The target was the anti-sigma factor antagonist: MTDPTLTATRRTHAGGATVLAVAGELDHHTAPELTRLIQEEPFGPALPVLIDLSGLTYCDSTGITVLIGADRQAREAGAPLVLVGVTADQMHVFRIIGLDQLFTFQPTVEDAIEALRA

The starting binder was a nanobody, numbered sequentially: QVQLQESGGGLVQAGGSLRLSCAASGNTRGILDMGWYRQAPGKEREFVAGIDPFGRTEYADSVKGRFTISRDNAKNTVYLQMNSLKPEDTAVYYCAVTRIDLEGGGEEIVYWGQGTQVTVSS

In silico complex, binder last:
Amino acid sequence: MTDPTLTATRRTHAGGATVLAVAGELDHHTAPELTRLIQEEPFGPALPVLIDLSGLTYCDSTGITVLIGADRQAREAGAPLVLVGVTADQMHVFRIIGLDQLFTFQPTVEDAIEALRA
Amino acid sequence: QVQLQESGGGLVQAGGSLRLSCAASGNTRGILDMGWYRQAPGKEREFVAGIDPFGRTEYADSVKGRFTISRDNAKNTVYLQMNSLKPEDTAVYYCAVTRIDLEGGGEEIVYWGQGTQVTVSS
Repeated sequence: MTDPTLTATRRTHAGGATVLAVAGELDHHTAPELTRLIQEEPFGPALPVLIDLSGLTYCDSTGITVLIGADRQAREAGAPLVLVGVTADQMHVFRIIGLDQLFTFQPTVEDAIEALRA
Repeated sequence: QVQLQESGGGLVQAGGSLRLSCAASGNTRGILDMGWYRQAPGKEREFVAGIDPFGRTEYADSVKGRFTISRDNAKNTVYLQMNSLKPEDTAVYYCAVTRIDLEGGGEEIVYWGQGTQVTVSS
């Protein structure tokens, strides 16, 4: 087994939300792996999806494009989508680009689950 | 949808300095990478320097150590400080900006400025 520069995994959190956990480098070379995982996800109104970015060590414009694609897929399906674990430095960049108004953000998976109940 | 306005070009003697500016206006949400390219007479347009939204920079080998790219995100402006200029740096310099369409389908579009002439005399 090779040591990938990106690890993208899917798990179900207690309460039914899907967590897509991303660790490592999200760039042109690794974006297809995350894209595949998002495309395979069954988005729906009662199927919240959390993308956990707390393990993300590098992201470029291709990685941002993948996240925007996930948001579009969720919106088309009426599914809640939340980005989790974005660092303050990453959030600063996201605000510059205008992504702060596009995505819903929470600090942790637990925060996201609690917000979805409200 | 994005308009790019370059400035700062001109005629300078070898060893001199110039600072190029490029301001983006219009629909500036979704701007990602910003950069500079140049085209000398009879040659292909070539990469000079780039800077991403995270502030990471990249330079062509021919300009490393002499040119510095920076950006002011509040003004949507990218700069190129060109020091120790050589006659070989003579070219039309073009600003380039990559934008992703946040309102539509998420496609990336590259916008180009009109170009600014830099002439370095010996």

Nothing was measured experimentally; all structures and effects on binding are computational predictions.

The first mutant was L32M+F54L. In the starting binder, Leu32 of CDR1 lay against target Ser61 and Ile97, and Phe54 of CDR2 against target Cys59, Ile64 and Val93. Computed binding fell sharply, and the starting design was retained. The mutant could not be placed reliably on the target. A flexible methionine or the loss of the aromatic ring may have loosened the hydrophobic fit, but their effects could not be separated.

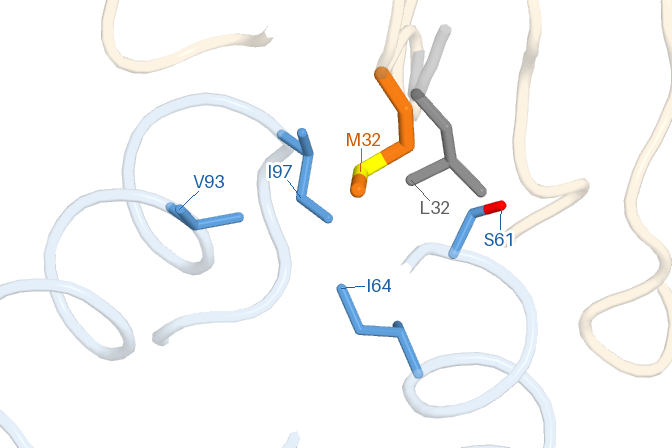
L32M near target Ser61, Ile64, Val93 and Ile97, with the old side chain in gray, the new one in orange and target residues in blue. These views use one predicted model apiece and draw its polar contacts as dashes; the text counts only contacts that most of the models share.

F54Y added a hydroxyl to the ring that contacted target Cys59, Ile64 and Val93. It was expected to reduce affinity and was set aside. Tyr54 formed hydrogen bonds with target Gln90 and the Cys59 backbone but no longer reached Ile64, while binder Leu102 lost contact with target Gly98. In this background, the polar gains apparently did not repay the lost packing.

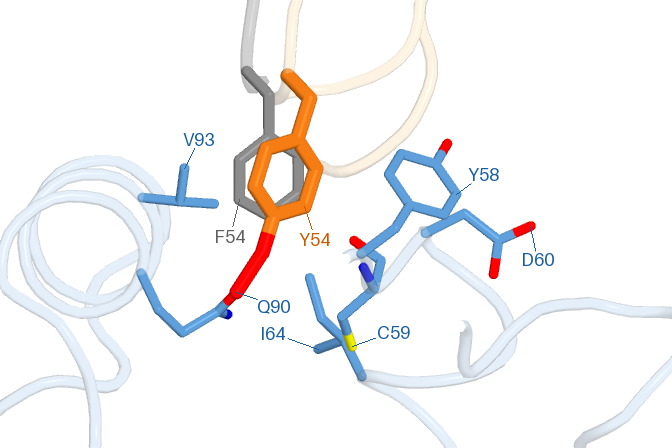
F54Y among target Cys59, Ile64, Gln90 and Val93.

G30D replaced a CDR1 glycine whose backbone was hydrogen-bonded to that of target Ile97. The mutation was predicted to be severely damaging and was discarded. No dependable bound structure emerged. Close backbone pairing may leave little room for a side chain, particularly a charged one beside a nonpolar surface.

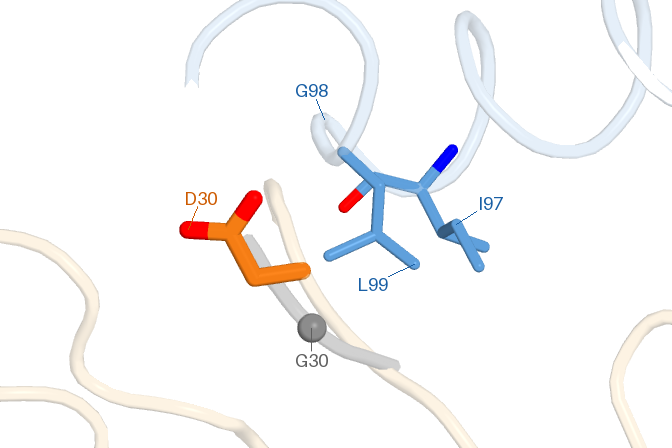
G30D beside target Ile97, Gly98 and Leu99.

R29H+D33Y also altered CDR1, where Arg29 donated a hydrogen bond to the backbone of target Gly98 and Asp33 only grazed target Ser61. By the model, this mutant was far less likely to bind than the starting design. Its position on the target was uncertain. The new rings may have disturbed the loop's approach, although neither could be blamed individually.

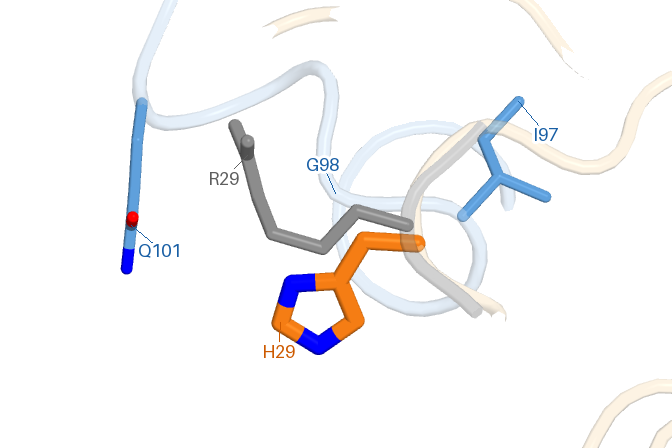
R29H near target Ile97, Gly98 and Gln101.

L32S+R56K changed the leucine resting on target Ser61 and Ile97, together with a CDR2 arginine that lay against target Tyr58 and hydrogen-bonded to the Cys59 backbone. Computed binding went down, and the pair was dropped. Ser32 barely reached Ser61, Lys56 kept only the Tyr58 contact, and binder Ile100 separated from target Ile68. New contacts from binder Asp52 to target Tyr58 and from binder Pro53 to target Val93 seemingly could not offset these losses.

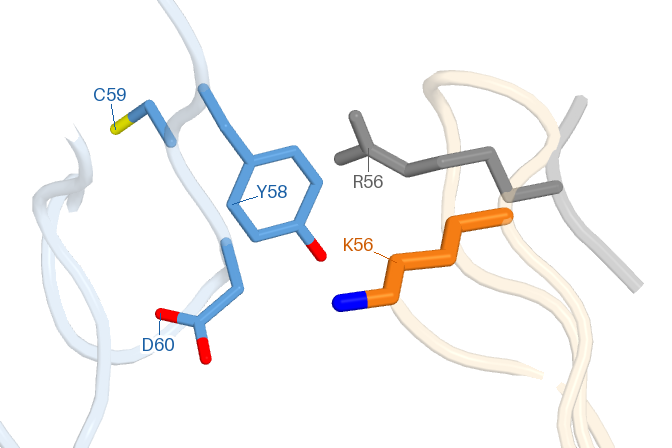
R56K alongside target Tyr58, Cys59 and Asp60.

I100V shortened a CDR3 side chain that touched target Thr65 and Ile68. The mutation was expected to enhance affinity, and this mutant became the best design so far. Val100 retained Ile68 but not Thr65, and binder Leu102 lost contact with target Leu99. These losses did not explain the improvement; possibly the smaller residue let the loop settle with less strain.

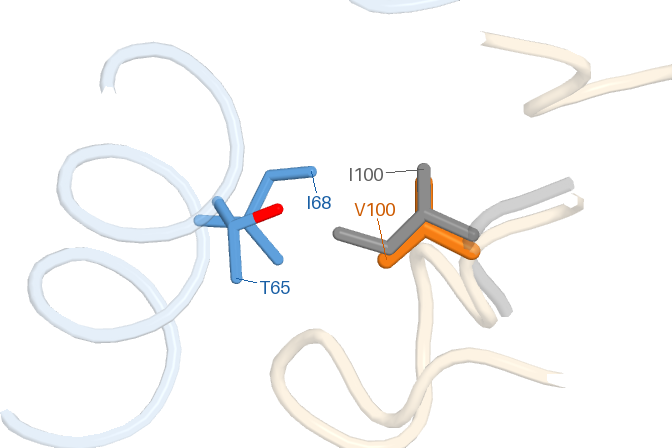
I100V next to target Thr65 and Ile68.

On the I100V background, D33K reversed the charge of binder Asp33, which now formed a hydrogen bond with target Ser61. The change was predicted to be damaging and was not kept. Lys33 made only marginal contact with Ser61, although binder Pro53 gained contact with target Val93. A short hydrogen-bond acceptor probably suited the serine better than a long, positively charged donor.

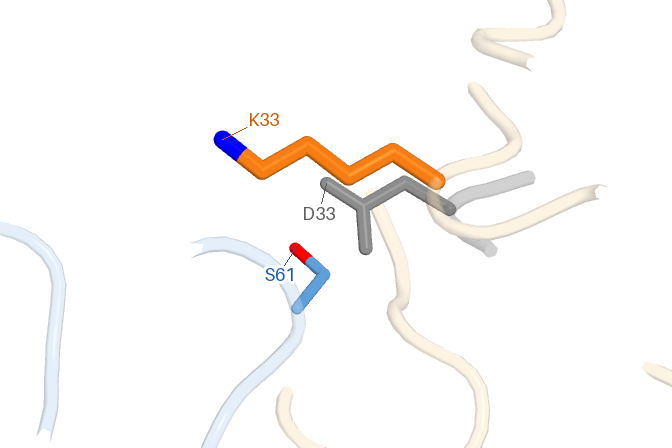
D33K beside target Ser61.

G30H+L32A replaced the CDR1 glycine paired with the backbone of target Ile97 and the leucine that now touched target Ser61, Ile64 and Ile97. Computed binding dropped far below that of the best design so far. The model found no convincing arrangement of the complex. Crowding by histidine and a cavity left by alanine were both plausible causes.

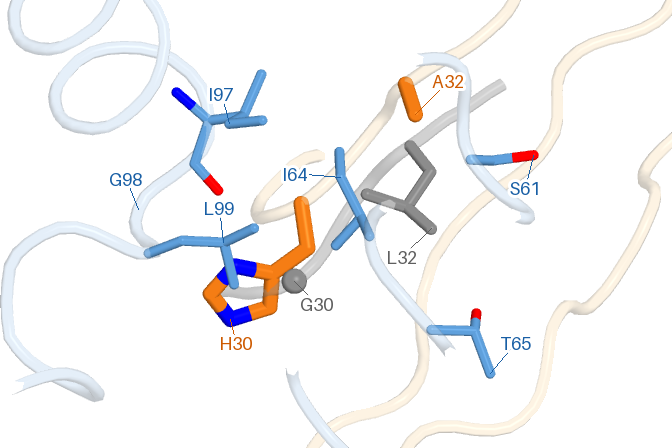
G30H+L32A near target Ser61, Ile64, Ile97 and Gly98.

F54Y was then made in the design carrying Val100, where Phe54 contacted target Cys59, Asp60, Ile64 and Val93. Here it was predicted to be advantageous, and it was carried forward with I100V. Tyr54 lay against target Tyr58, Gln90 and Val93 and hydrogen-bonded to Gln90 and the Cys59 backbone. Binder Arg56 gained a salt bridge to target Glu25, binder Val100 and Leu102 left target Ile68 for Ser61 and Leu99, respectively, and binder Asp33 lost its bond to Ser61. Since the same tyrosine hydrogen bonds had accompanied a predicted loss earlier, the benefit probably depended on how the surrounding interface adjusted with valine at position 100.

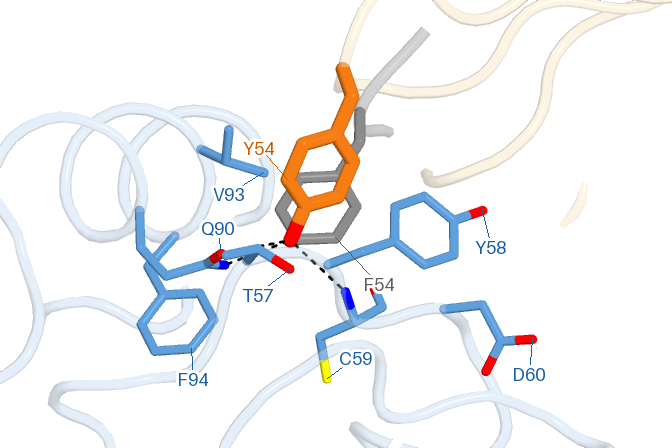
F54Y among target Tyr58, Cys59, Gln90 and Val93.

E103D+G106Y modified CDR3, where Glu103 had no persistent target contact and the Gly106 backbone hydrogen-bonded to target Thr65. Computed binding went up, and both mutations joined the best design so far. Asp103 still lacked a steady partner, whereas Tyr106 nestled against target Ile68, Asp71, Arg72 and Leu102 and formed hydrogen bonds with Asp71 and Arg75. The binder shifted, restoring the bond from its Asp33 to target Ser61. Its Tyr54 traded target Tyr58 and the Cys59 backbone bond for packing with Cys59 and Asp60, and its Leu32 left target Ile64. Tyr106, offering a ring and a hydroxyl to a partly nonpolar, partly charged helical surface, was a plausible contributor, but neither mutation was tested alone.

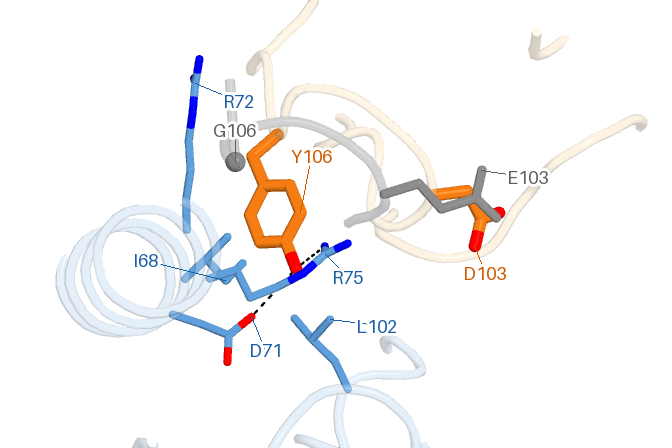
E103D+G106Y with target Ile68, Asp71, Arg72, Arg75 and Leu102, the previous binder superimposed on the new pose.

R29I+I31A exchanged the CDR1 arginine bonded to the backbone of target Gly98 and an isoleucine that merely brushed target Ile97. A large reduction in affinity was expected, and the mutant was rejected. No reliable binding mode was obtained. A branched residue at position 29, a much smaller one at 31, or both may have reshaped the loop around binder Gly30.

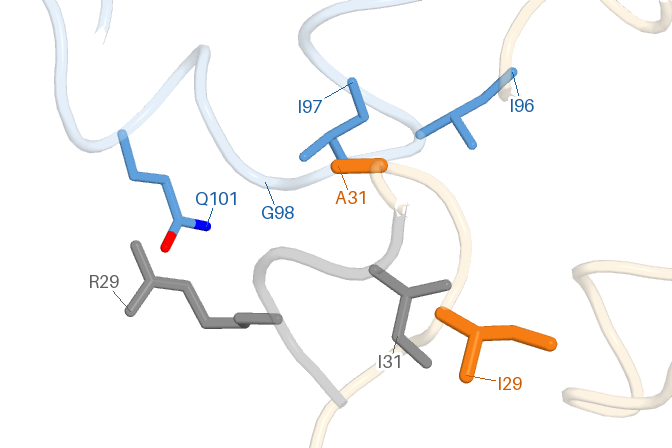
R29I+I31A superimposed on the earlier design's pose, near target Ile96, Ile97, Gly98 and Gln101.

I31V trimmed the same binder isoleucine at the edge of target Ile97. It was predicted to be tolerated, with essentially no change, and Ile31 was retained. Val31 touched Ile97 just as lightly, suggesting that the missing methyl group contributed little.

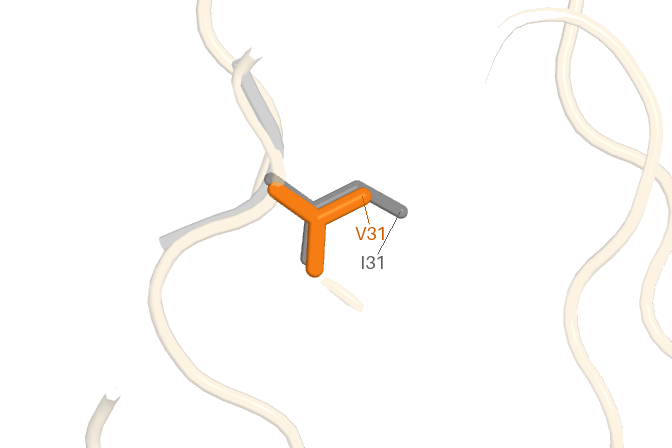
I31V, with no target residue near enough to be drawn.

Y54R replaced the CDR2 tyrosine that contacted target Cys59, Asp60, Ile64, Gln90 and Val93 and hydrogen-bonded to Gln90. The model rated this mutant much less likely to bind, so tyrosine stayed. Arg54 touched target Tyr58 and Val93 and bonded to Gln90 and the Cys59 backbone, but packing with Cys59, Asp60 and Ile64 disappeared, as did the bond from binder Arg56 to Cys59. Hydrogen bonds apparently could not substitute for a neutral ring in this partly hydrophobic site.

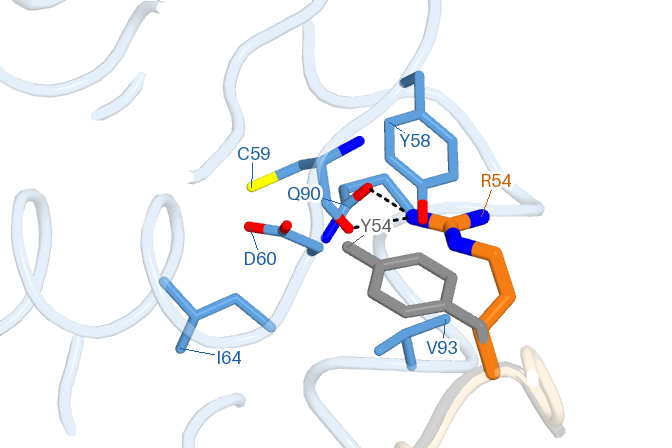
Y54R among target Tyr58, Cys59, Asp60, Ile64, Gln90 and Val93.

L102Y+G105Y introduced tyrosines into CDR3, where binder Leu102 rested on target Leu99 and the Gly105 backbone hydrogen-bonded to target Arg72. The pair was predicted to be highly damaging and was not adopted. The modelled complex was too uncertain for contacts to be assigned. The added bulk may not have fitted, or the loop may have needed the flexibility of glycine.

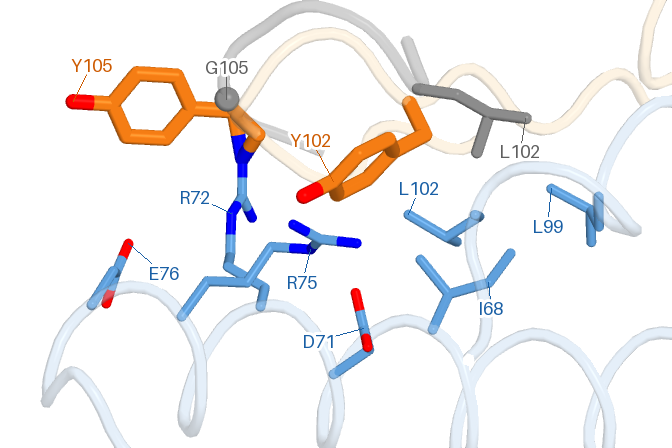
L102Y+G105Y near target Ile68, Arg72, Arg75 and Leu99.

R29K kept the positive charge of the CDR1 residue bonded to the backbone of target Gly98. Computed binding was about the same, and Arg29 remained. Lys29 lacked that hydrogen bond and only skimmed target Ile97. The bond therefore seemed dispensable, at least when a long, basic side chain occupied the position.

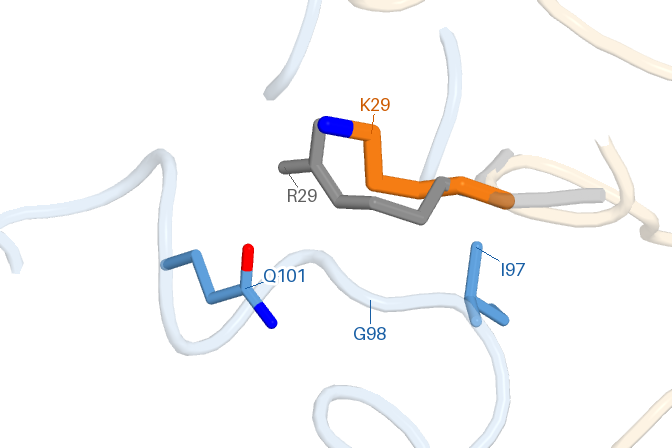
R29K beside target Ile97, Gly98 and Gln101.

Y54W enlarged the CDR2 aromatic residue that sat against target Cys59, Asp60, Ile64 and Val93 and bonded to Gln90. The mutation was expected to reduce affinity and was left out. Trp54 preserved the other contacts but lost Gln90, and binder Arg56 lost its hydrogen bond to target Tyr58. The larger ring probably supplied the packing without supporting the surrounding polar interactions.

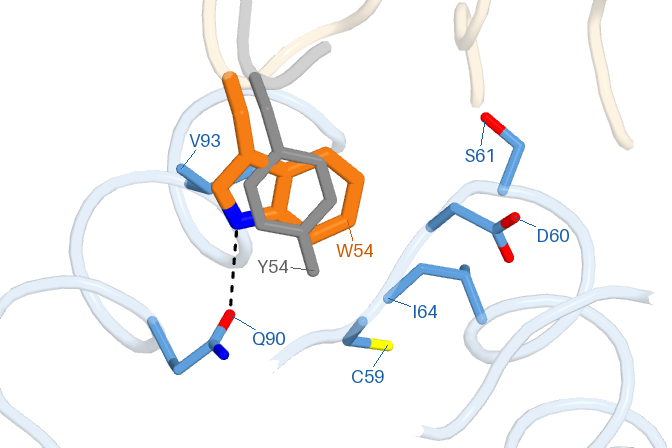
Y54W among target Cys59, Asp60, Ile64, Gln90 and Val93.

V100L lengthened the CDR3 valine, which at this stage contacted target Ile68. By the model, the mutant was less likely to bind, and valine was kept. Leu100 also contacted Ile68, so the contacts offered no explanation. Together with the earlier isoleucine comparison, the result suggested a preference for a compact side chain.

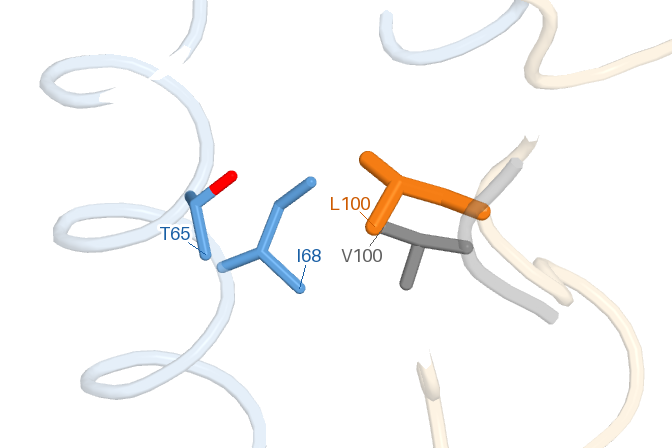
V100L next to target Thr65 and Ile68.

The best design overall carried F54Y+I100V+E103D+G106Y and was predicted, with a confidently modelled interface, to bind far better than the starting nanobody: QVQLQESGGGLVQAGGSLRLSCAASGNTRGILDMGWYRQAPGKEREFVAGIDPYGRTEYADSVKGRFTISRDNAKNTVYLQMNSLKPEDTAVYYCAVTRVDLDGGYEEIVYWGQGTQVTVSS

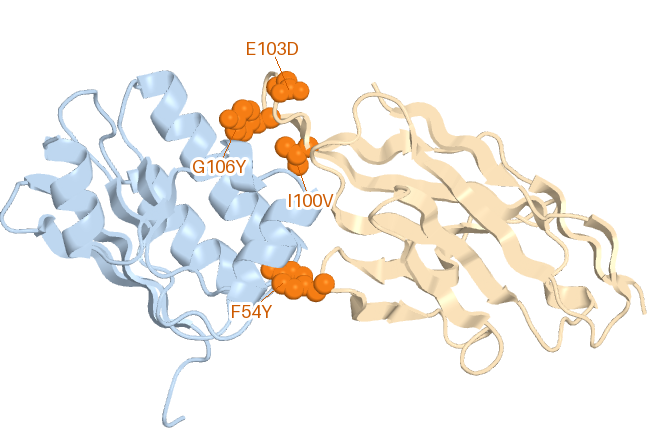
The final complex, with the target in pale blue, the binder in pale orange and side chains that differ from the start as orange spheres.

Taken together, the predictions favored a binder with a tyrosine in both CDR2 and CDR3. Tyr54 covered target Cys59, Ile64 and Val93 while bonding to Gln90, although it surpassed phenylalanine only once the compact Val100 was present. Tyr106, introduced together with Asp103, covered target Ile68 and bonded to Asp71 and Arg75. In CDR1, the favored design kept Gly30 for backbone pairing with target Ile97, hydrophobic Leu32 against Ser61 and Ile97, and Asp33 as an acceptor for Ser61. It also kept Arg56 against target Tyr58 and Cys59, Leu102 against target Leu99 and Gly105 beside target Arg72, although these, like Leu32, were varied only in pairs. Conservative changes at binder positions 29 and 31 were predicted to be tolerated. The predictions argued against replacing Gly30, against lysine at 33, arginine or tryptophan at 54 and larger aliphatic residues at 100, and against adding bulk at 102 and 105 together.